Designing a Minibinder for a MazG-like Nucleotide Pyrophosphohydrolase

An aspartate sits among tyrosines and aliphatic side chains on a helix of our target, a MazG-like nucleotide pyrophosphohydrolase from unclassified Caudoviricetes. What should a binder offer a charge in such greasy company?

Target sequence: MKLMTHTLSELVVLAGETNGKNGYNGFAQAEADGYGVDYLAKKDLLEVSELAEALDELRKGKQPHEIYLSGDNKLEGYLIEKFDAVIRSFGTIYEIIEHYGLDAEETLAHLVGKIEYNARRADTKNSGVKSF

Starting binder, 91 residues: SIEEEIEEEFNKAGDKAIEELEELFEERGKVSKEEALDVIFEEALKARKKAVEEYIDDDDDDEIKKAITDNNIKTMKKALLRFFKLKAKNQ

Folding the sequences together gives this model.
């Protein structure tokens, strides 16, 4: 079995650079023109549209784990649409990191920090099962 | 009021975007969500540019700037929902 290995920052860069030249420079230009917030709202709405399509897969009666080829030989399925949402989110994050000159590793370490915070909160709310 | 005029301009932009999307559906049979958002953003951006030119004239217009951005976001959200309804009708 072939294993694909990428760091989180490598995936964010891959998504951002793959989004093409217009997605690449869109935020910086929008900020320069005074429309930065409006541009980010557009990006967020595209992300929401991917989640709506993920829901549509379930409404068609597809199982959540199904990955299949459409008549156009495109990968489809609930998980594929979820991946599309993640890819769009990574592209937006890439644009922000690049525009403000942030350190990608340091910025993305906050994702791990958030996950760890959520794990601690779940422990404190696990009453009635096990308390440690 | 200025805020009412701004809202009206953005409502017109949203309606125009939906008209253009209806024409695209008639011409091509399909419109992707990316194409739809591009159309919506372009029309909303025109309304935004017009409102800035008409109502922003000095450094202390932050309240009006916020109203413009808020209306743009609201309009894009509404237009996207209208697009999904349109898409469902054309499936």
């Amino acid at each position: 079995m072939k294993l694909m290995t990428h760091t989180l920052s490598e995936l964010v860069v891959l998504a951002g650079e793959t989004n093409g030249k217009n997605g690449y420079n869109g935020f910086a230009q929008a900020e320069a023109d005074g429309y930065g917030v409006d541009y980010l709202a557009k990006k967020d709405l595209l992300e929401v549209s991917e989640l709506a399509e993920a829901l549509d897969e379930l409404r068609k009666g597809k199982q959540p784990h199904e990955i299949y080829l459409s008549g156009d030989n495109k990968l489809e399925g609930y998980l594929i649409e979820k991946f599309d949402a993640v890819i769009r989110s990574f592209g937006t994050i890439y644009e922000i990191i690049e525009h403000y000159g942030l350190d990608a590793e340091e910025t993305l370490a906050h994702l791990v920090g958030k996950i760890e915070y959520n794990a601690r909160r779940a422990d404190t709310k696990n009453s009635g099962v096990k308390s440690f | 009021s200025i805020e009412e005029e701004i809202e009206e301009e953005f409502n017109k932009a949203g309606d125009k975007a939906i008209e253009e999307l209806e024409e695209l559906f008639e011409e091509r049979g399909k419109v992707s969500k990316e194409e739809a958002l591009d159309v919506i953003f372009e029309e909303a951006l025109k309304a935004r540019k017009k409102a800035v030119e008409e109502y922003i004239d000095d450094d202390d217009d932050d309240e009006i700037k916020k109203a413009i951005t808020d209306n743009n976001i609201k309009t894009m959200k509404k237009a996207l929902l209208r697009f999904f309804k349109l898409k469902a009708k054309n499936q």

That aspartate is target Asp38, and the binder meets it with Arg48 from helix 2 and Asn72 from helix 3. Residues belong to the binder unless marked as the target's. Every structure and binding verdict here is a prediction from modeling, not a measurement. Each mutant is built on, and compared with, the baseline: the best design so far.

1. What do Arg48→Lys and Ile56→Glu do to the interaction? Prediction: They loosen it. Arg48 forms a salt bridge with target Asp38, lies against target Tyr35 and hydrogen-bonds to the backbone of target Gly34, while loop residue Ile56 has no lasting contact. Suspicion falls on losing arginine, but the mutant cannot be placed reliably.

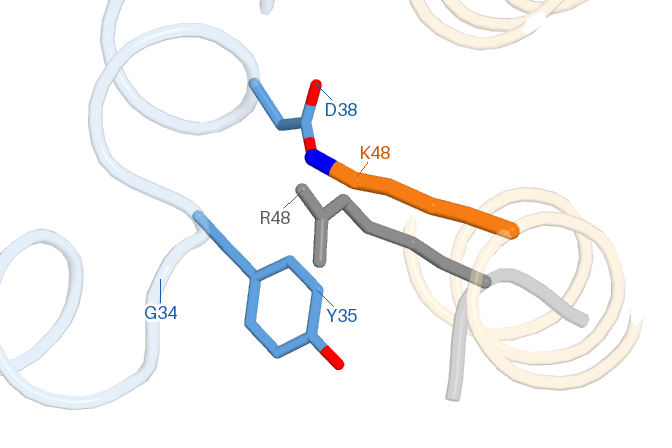
Arg48→Lys near target Gly34, Tyr35 and Asp38, with the old side chain gray, the new one orange and target residues blue. Here and below, any dashes link polar atoms that lie close in one sampled model; the text goes by what most predictions agree on, which may be fewer bonds.

2. Do Asp38→Leu and Leu80→Ser strengthen or weaken the complex? Prediction: They weaken it. The binder's own Asp38, on helix 2, pairs with target Lys42, and Leu80, on helix 3, rests on target Leu45. The new arrangement is uncertain; losing either the charge or the nonpolar cover could be responsible.

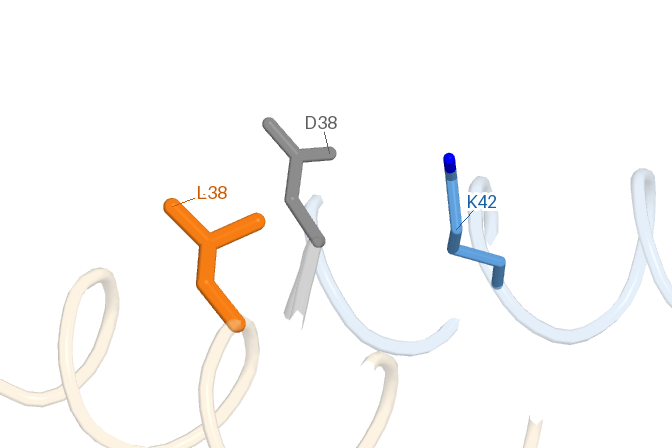
Asp38→Leu beside target Lys42.

3. Do Arg48→Lys, Thr69→Ile and Ile73→Met strengthen binding? Prediction: No, binding gets weaker. On helix 3, Thr69 touches target Val37 and Ile73 touches target Ala41. No dependable placement emerges, and with arginine replaced again, we cannot judge those two changes separately.

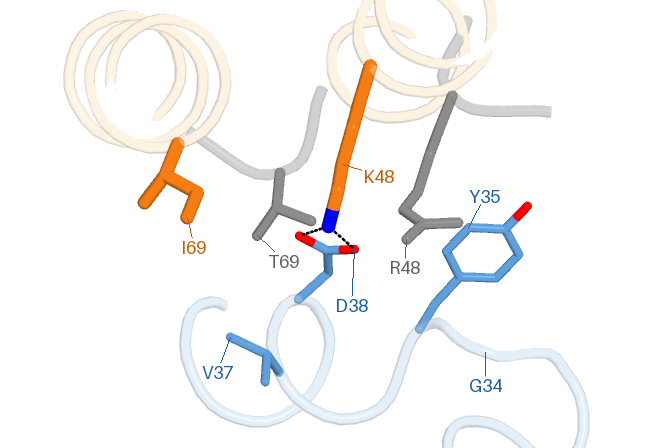
Arg48→Lys and Thr69→Ile with target Gly34, Tyr35, Val37 and Asp38.

4. Does Asn72→Tyr improve binding, or is it a liability? Prediction: It's a liability. Asn72 nestles against target Asp38 and hydrogen-bonds to it. A tyrosine ring is probably too large for that role, though its position is unresolved.

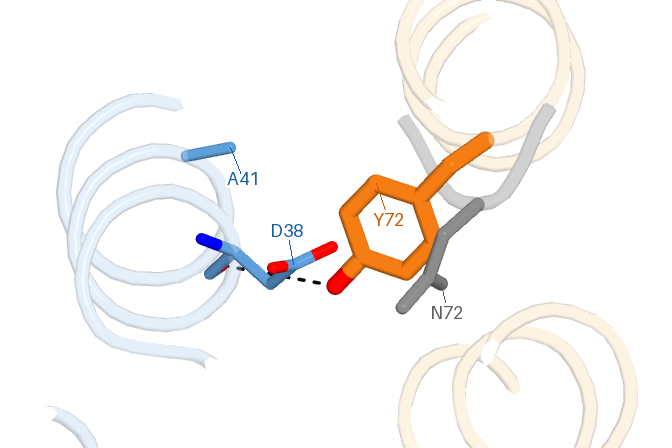
Asn72→Tyr beside target Asp38 and Ala41.

5. True or false: a mutant with Leu37→Tyr, Arg48→Glu and Lys77→Gly would outperform the baseline. Prediction: False, it would underperform. Leu37, on helix 2, covers target Leu45 and Leu46, and Lys77, on helix 3, also leans on target Leu45. Lacking a trustworthy structure, we have three suspects: tyrosine may crowd, glutamate may repel target Asp38, and glycine may destabilize the helix.

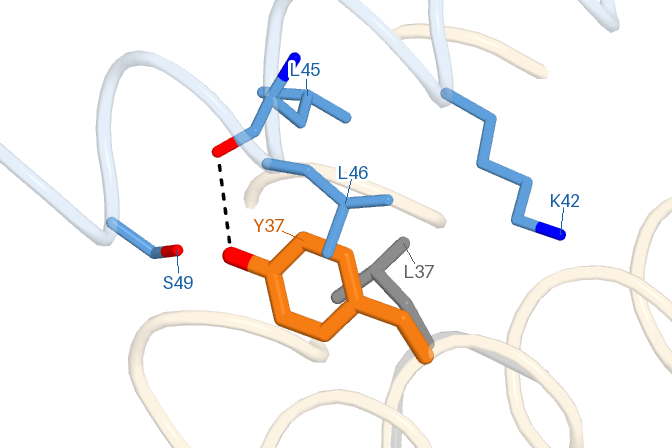
Leu37→Tyr among target Lys42, Leu45, Leu46 and Ser49.

6. What does Arg48→Lys alone do to the interaction? Prediction: It loosens it. Lysine keeps the positive charge, yet the model no longer settles on a clear complex. Arginine's broad, flat guanidinium group presumably engages target Asp38 and its surroundings in a way that one amino group cannot.

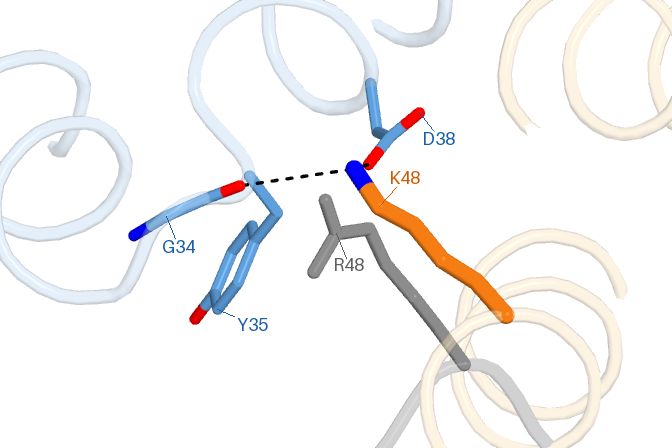
Arg48→Lys with target Gly34, Tyr35 and Asp38.

7. Does Lys33→Asn strengthen or weaken the complex? Prediction: It strengthens it. Lys33, on helix 2, forms salt bridges with target Glu50 and Glu53 but sits near the positive target Arg88. Asparagine keeps a contact with target Ser49 and hydrogen-bonds to target Glu53, so relief from repulsion may outweigh the lost bridges. Elsewhere, Glu34 now reaches target Leu46, and Phe84 reaches target Ala52. This becomes the baseline.

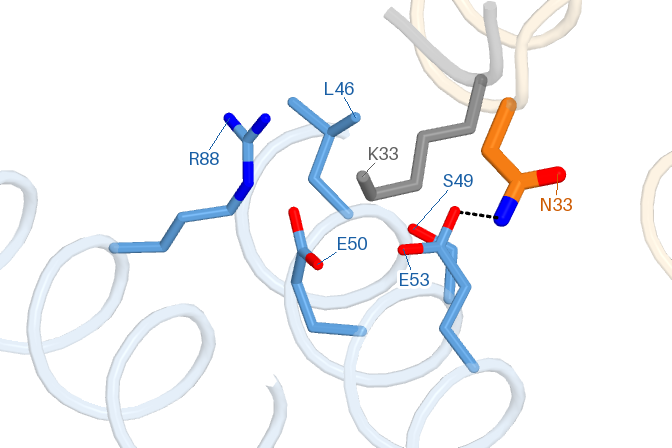
Lys33→Asn near target Ser49, Glu50, Glu53 and Arg88.

8. Do Leu37→Ile and Asn72→Ser strengthen binding? Prediction: Yes, they do. Isoleucine still covers target Leu45 and Leu46, and serine still hydrogen-bonds to target Asp38. Around them, Ile73 gains target Val37 and Met76 gains target Ala41 and Lys42, while Arg48 releases target Gly34 and Lys77 leaves target Leu45. Helix 3 may be seating better, though neither change can claim the credit alone. Both carry forward.

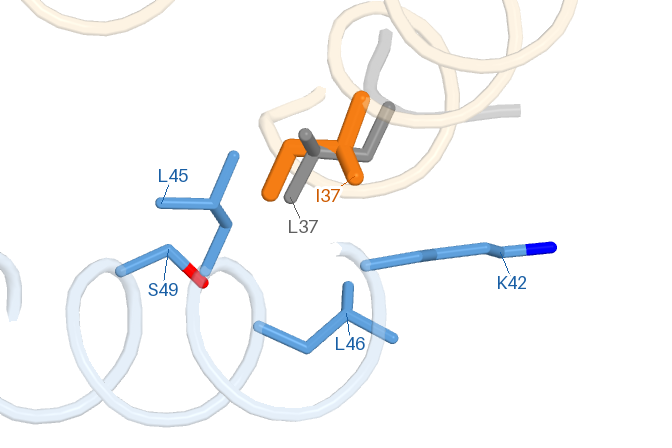
Leu37→Ile among target Lys42, Leu45, Leu46 and Ser49.

9. Do Asn33→Arg, Phe41→Gln and Phe84→Gln improve binding, or are they a liability? Prediction: They are a severe liability. Phe41, on helix 2, lies across target Asp38 and Lys42, and Phe84, on helix 3, covers target Ala52. The mutant's fit is unclear, but it gives up two aromatic rings and may restore repulsion with target Arg88.

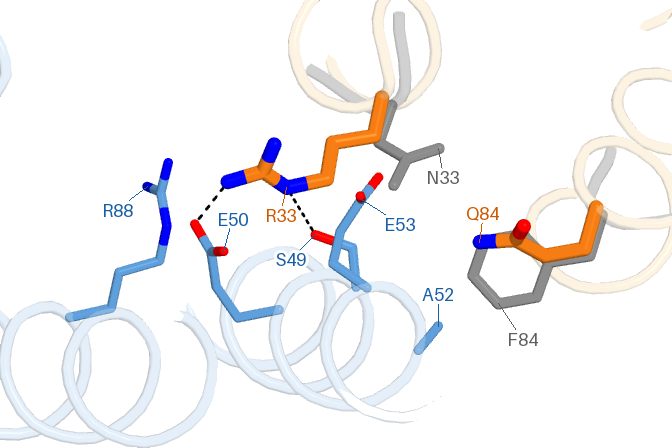
Asn33→Arg and Phe84→Gln near target Ser49, Ala52, Glu53 and Arg88.

10. True or false: Glu34→Trp, Ile37→Phe and Phe41→Trp together would beat the baseline. Prediction: False, they would fall far short. These helix 2 positions already fit against target Asp38, Lys42, Leu45 and Leu46. Enlarging all three plausibly overfills the interface, although no reliable structure shows where.

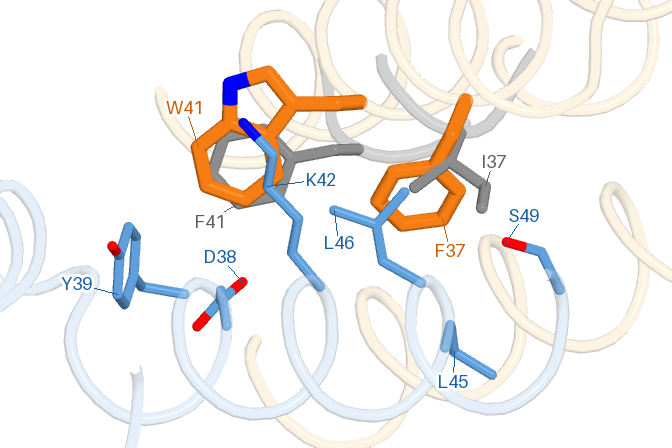
Ile37→Phe and Phe41→Trp facing target Asp38, Tyr39, Lys42, Leu45 and Leu46.

11. What do Asp38→Val, Arg48→Glu and Met76→Ile do to the interaction? Prediction: They loosen it greatly. The changes remove the salt-bridge partners of target Lys42 and Asp38, along with the helix 3 methionine spanning target Ala41, Lys42 and Leu45. Any of these could matter, and the new contacts cannot be read.

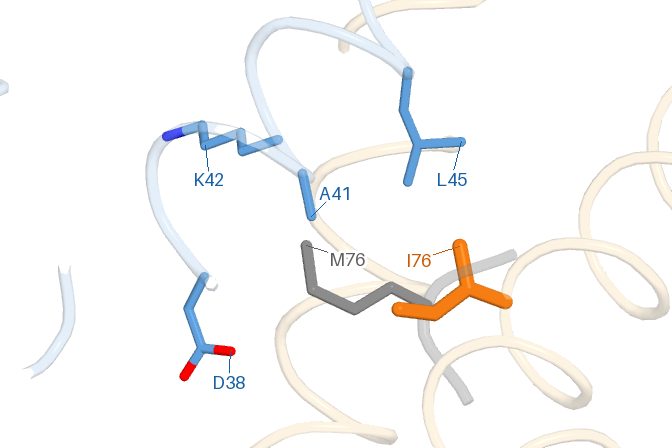
Met76→Ile near target Asp38, Ala41, Lys42 and Leu45.

12. Does Ala51→Leu strengthen or weaken the complex? Prediction: It does neither. At this helix 2 position, neither side chain keeps contact with the target. A salt bridge appears between Lys87 and target Glu53 without clear benefit, and the baseline stays.

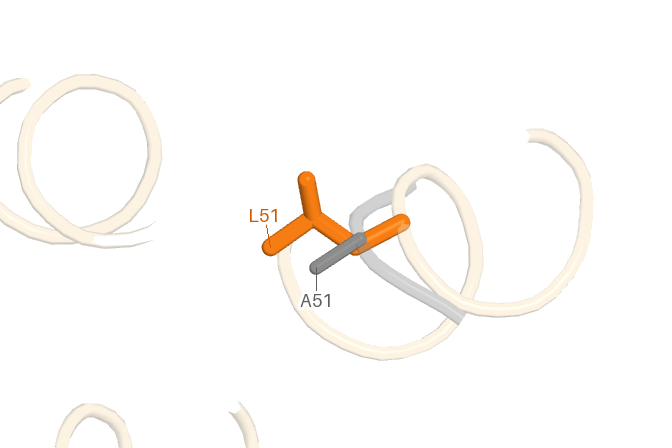
Ala51→Leu, with no target residue close enough to draw.

13. Do Asp38→Lys, Ser72→Lys and Ile73→Leu strengthen binding? Prediction: No, binding gets much weaker. In the baseline these positions meet target Lys42, Asp38 and Val37, respectively. The new geometry is doubtful, but Lys38 likely repels target Lys42, and Lys72 may be too long despite its suitable charge.

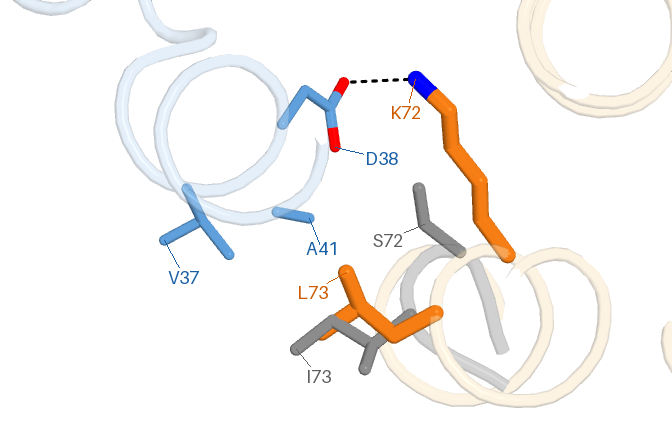
Ser72→Lys and Ile73→Leu beside target Val37, Asp38 and Ala41.

14. Are Leu45→Lys and Lys49→Asp an improvement or a liability? Prediction: Neither; they are neutral. Both helix 2 positions touch target Tyr35 before and after, and Asp49 adds a hydrogen bond to it. Lysine's hydrocarbon stem may stand in for leucine. Ile37 also gains target Lys42 and Lys87 pairs with target Glu53, yet the extra contacts bring no clear advantage. The baseline stays.

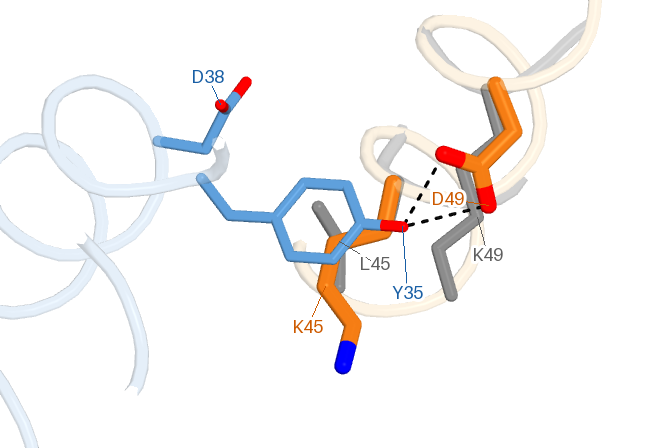
Leu45→Lys and Lys49→Asp with target Tyr35 and Asp38.

15. True or false: a mutant with Ser72→Asp and Ile73→Val would outperform the baseline. Prediction: False, it would underperform badly. A negative charge now sits beside target Asp38 in place of a hydrogen bond, and Val73 only grazes target Val37. Glu34 also loses target Leu46, and Met76 loses target Lys42. Repulsion between the aspartates seems the likeliest cause.

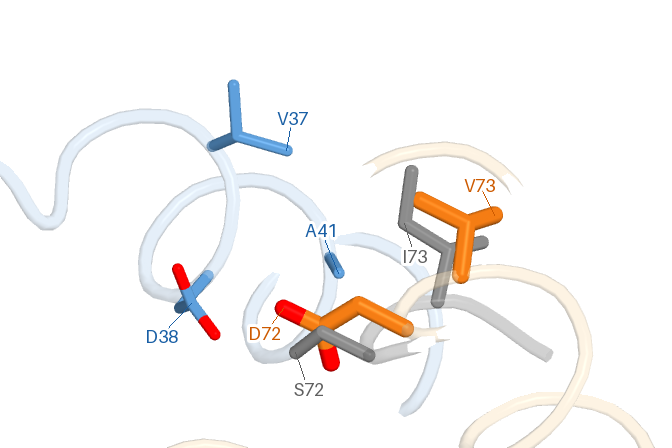
Ser72→Asp and Ile73→Val beside target Val37, Asp38 and Ala41.

16. What do Glu20→Lys, Val52→Glu and Ile73→Val do to the interaction? Prediction: They tighten it. Positions 20, on helix 1, and 52, on helix 2, have no persistent target contact before or after, and Val73 just brushes target Val37 and Ala41. Lys87 pairs with target Glu53, but it also does so in two neutral mutants, so the contacts do not explain the gain. All three changes enter the baseline. Valine's presence here further implicates Asp72 in mutant 15.

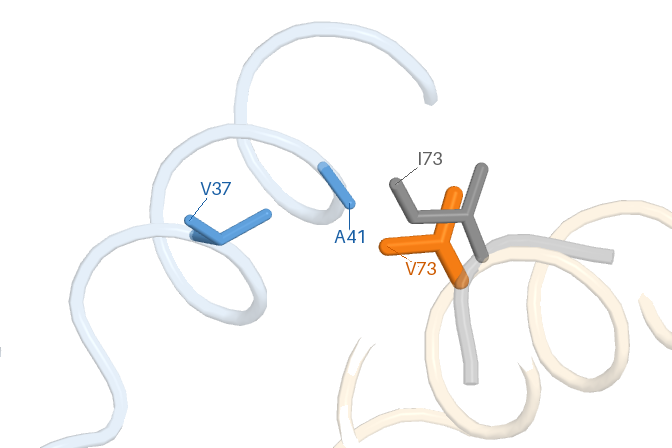
Ile73→Val near target Val37 and Ala41.

17. Does Lys30→Ser strengthen or weaken the complex? Prediction: It does neither. This loop position has no stable hold on the target with either residue, which probably explains the tie. The change is not kept.

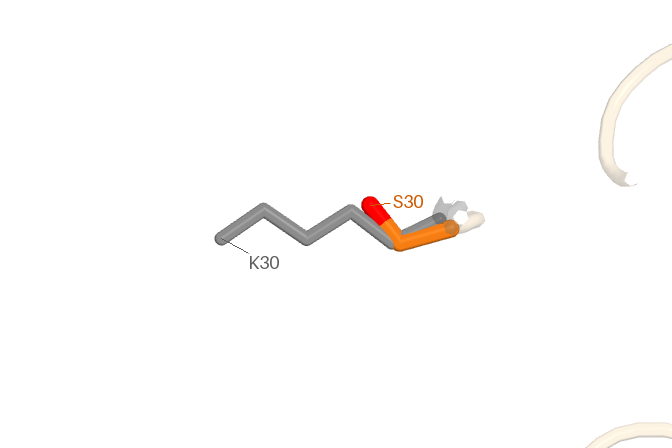
Lys30→Ser, with no target residue near enough to show.

18. Do Met76→Ile and Leu80→Lys strengthen binding? Prediction: No, it becomes far weaker. Met76 and Leu80 jointly cover target Leu45. A shorter, branched side chain and a new charge likely spoil that nonpolar patch, but the complex is too uncertain to divide the blame.

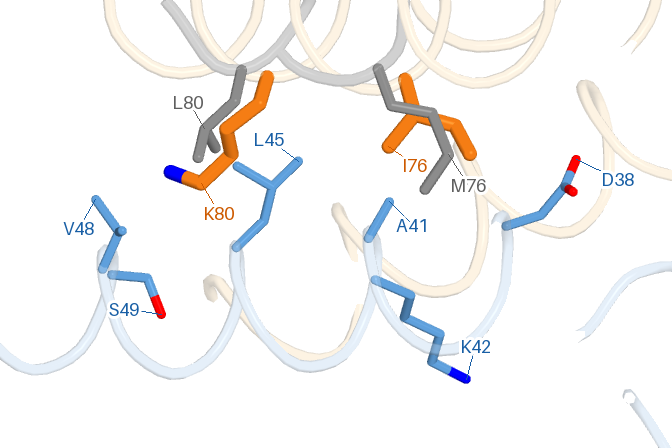
Met76→Ile and Leu80→Lys facing target Ala41, Lys42, Leu45 and Val48.

The best design is mutant 16, predicted to bind far better than the start, with a confidently modeled interface. It carries Glu20→Lys, Lys33→Asn, Leu37→Ile, Val52→Glu, Asn72→Ser and Ile73→Val.

Final sequence: SIEEEIEEEFNKAGDKAIEKLEELFEERGKVSNEEAIDVIFEEALKARKKAEEEYIDDDDDDEIKKAITDNSVKTMKKALLRFFKLKAKNQ

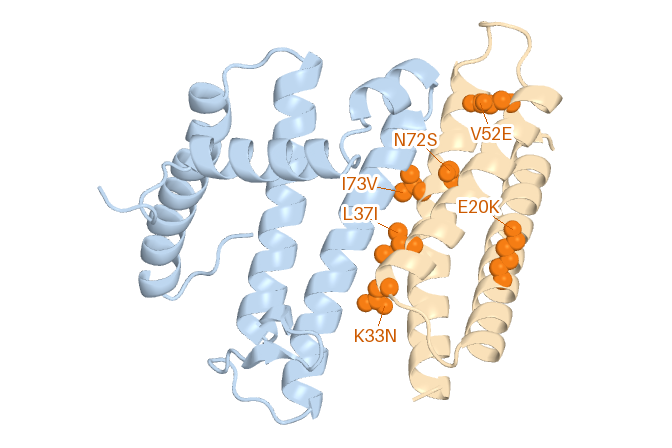
The final complex, with the target pale blue, the binder pale orange and side chains that differ from the start as orange spheres.

So what does this target want? At target Asp38, the predictions favor arginine at binder position 48 and a small, neutral hydrogen-bond donor at 72. They favor neutral asparagine at 33, where target Glu53 and Arg88 present opposite charges. The best model also pairs binder Asp38 with target Lys42, and Lys87 with target Glu53, though the latter shows no clear benefit by itself.

Around these polar contacts, the predictions favor a nonpolar face of Ile37, Phe41, Met76, Leu80 and Phe84, with target Leu45 especially well covered. They disfavor lysine at 48 and tyrosine at 72, each tested alone. On the less direct evidence of combined changes, they also argue against acids facing target Asp38, removing the partner of target Lys42, bulkier rings along helix 2, and polar or charged replacements in that nonpolar face.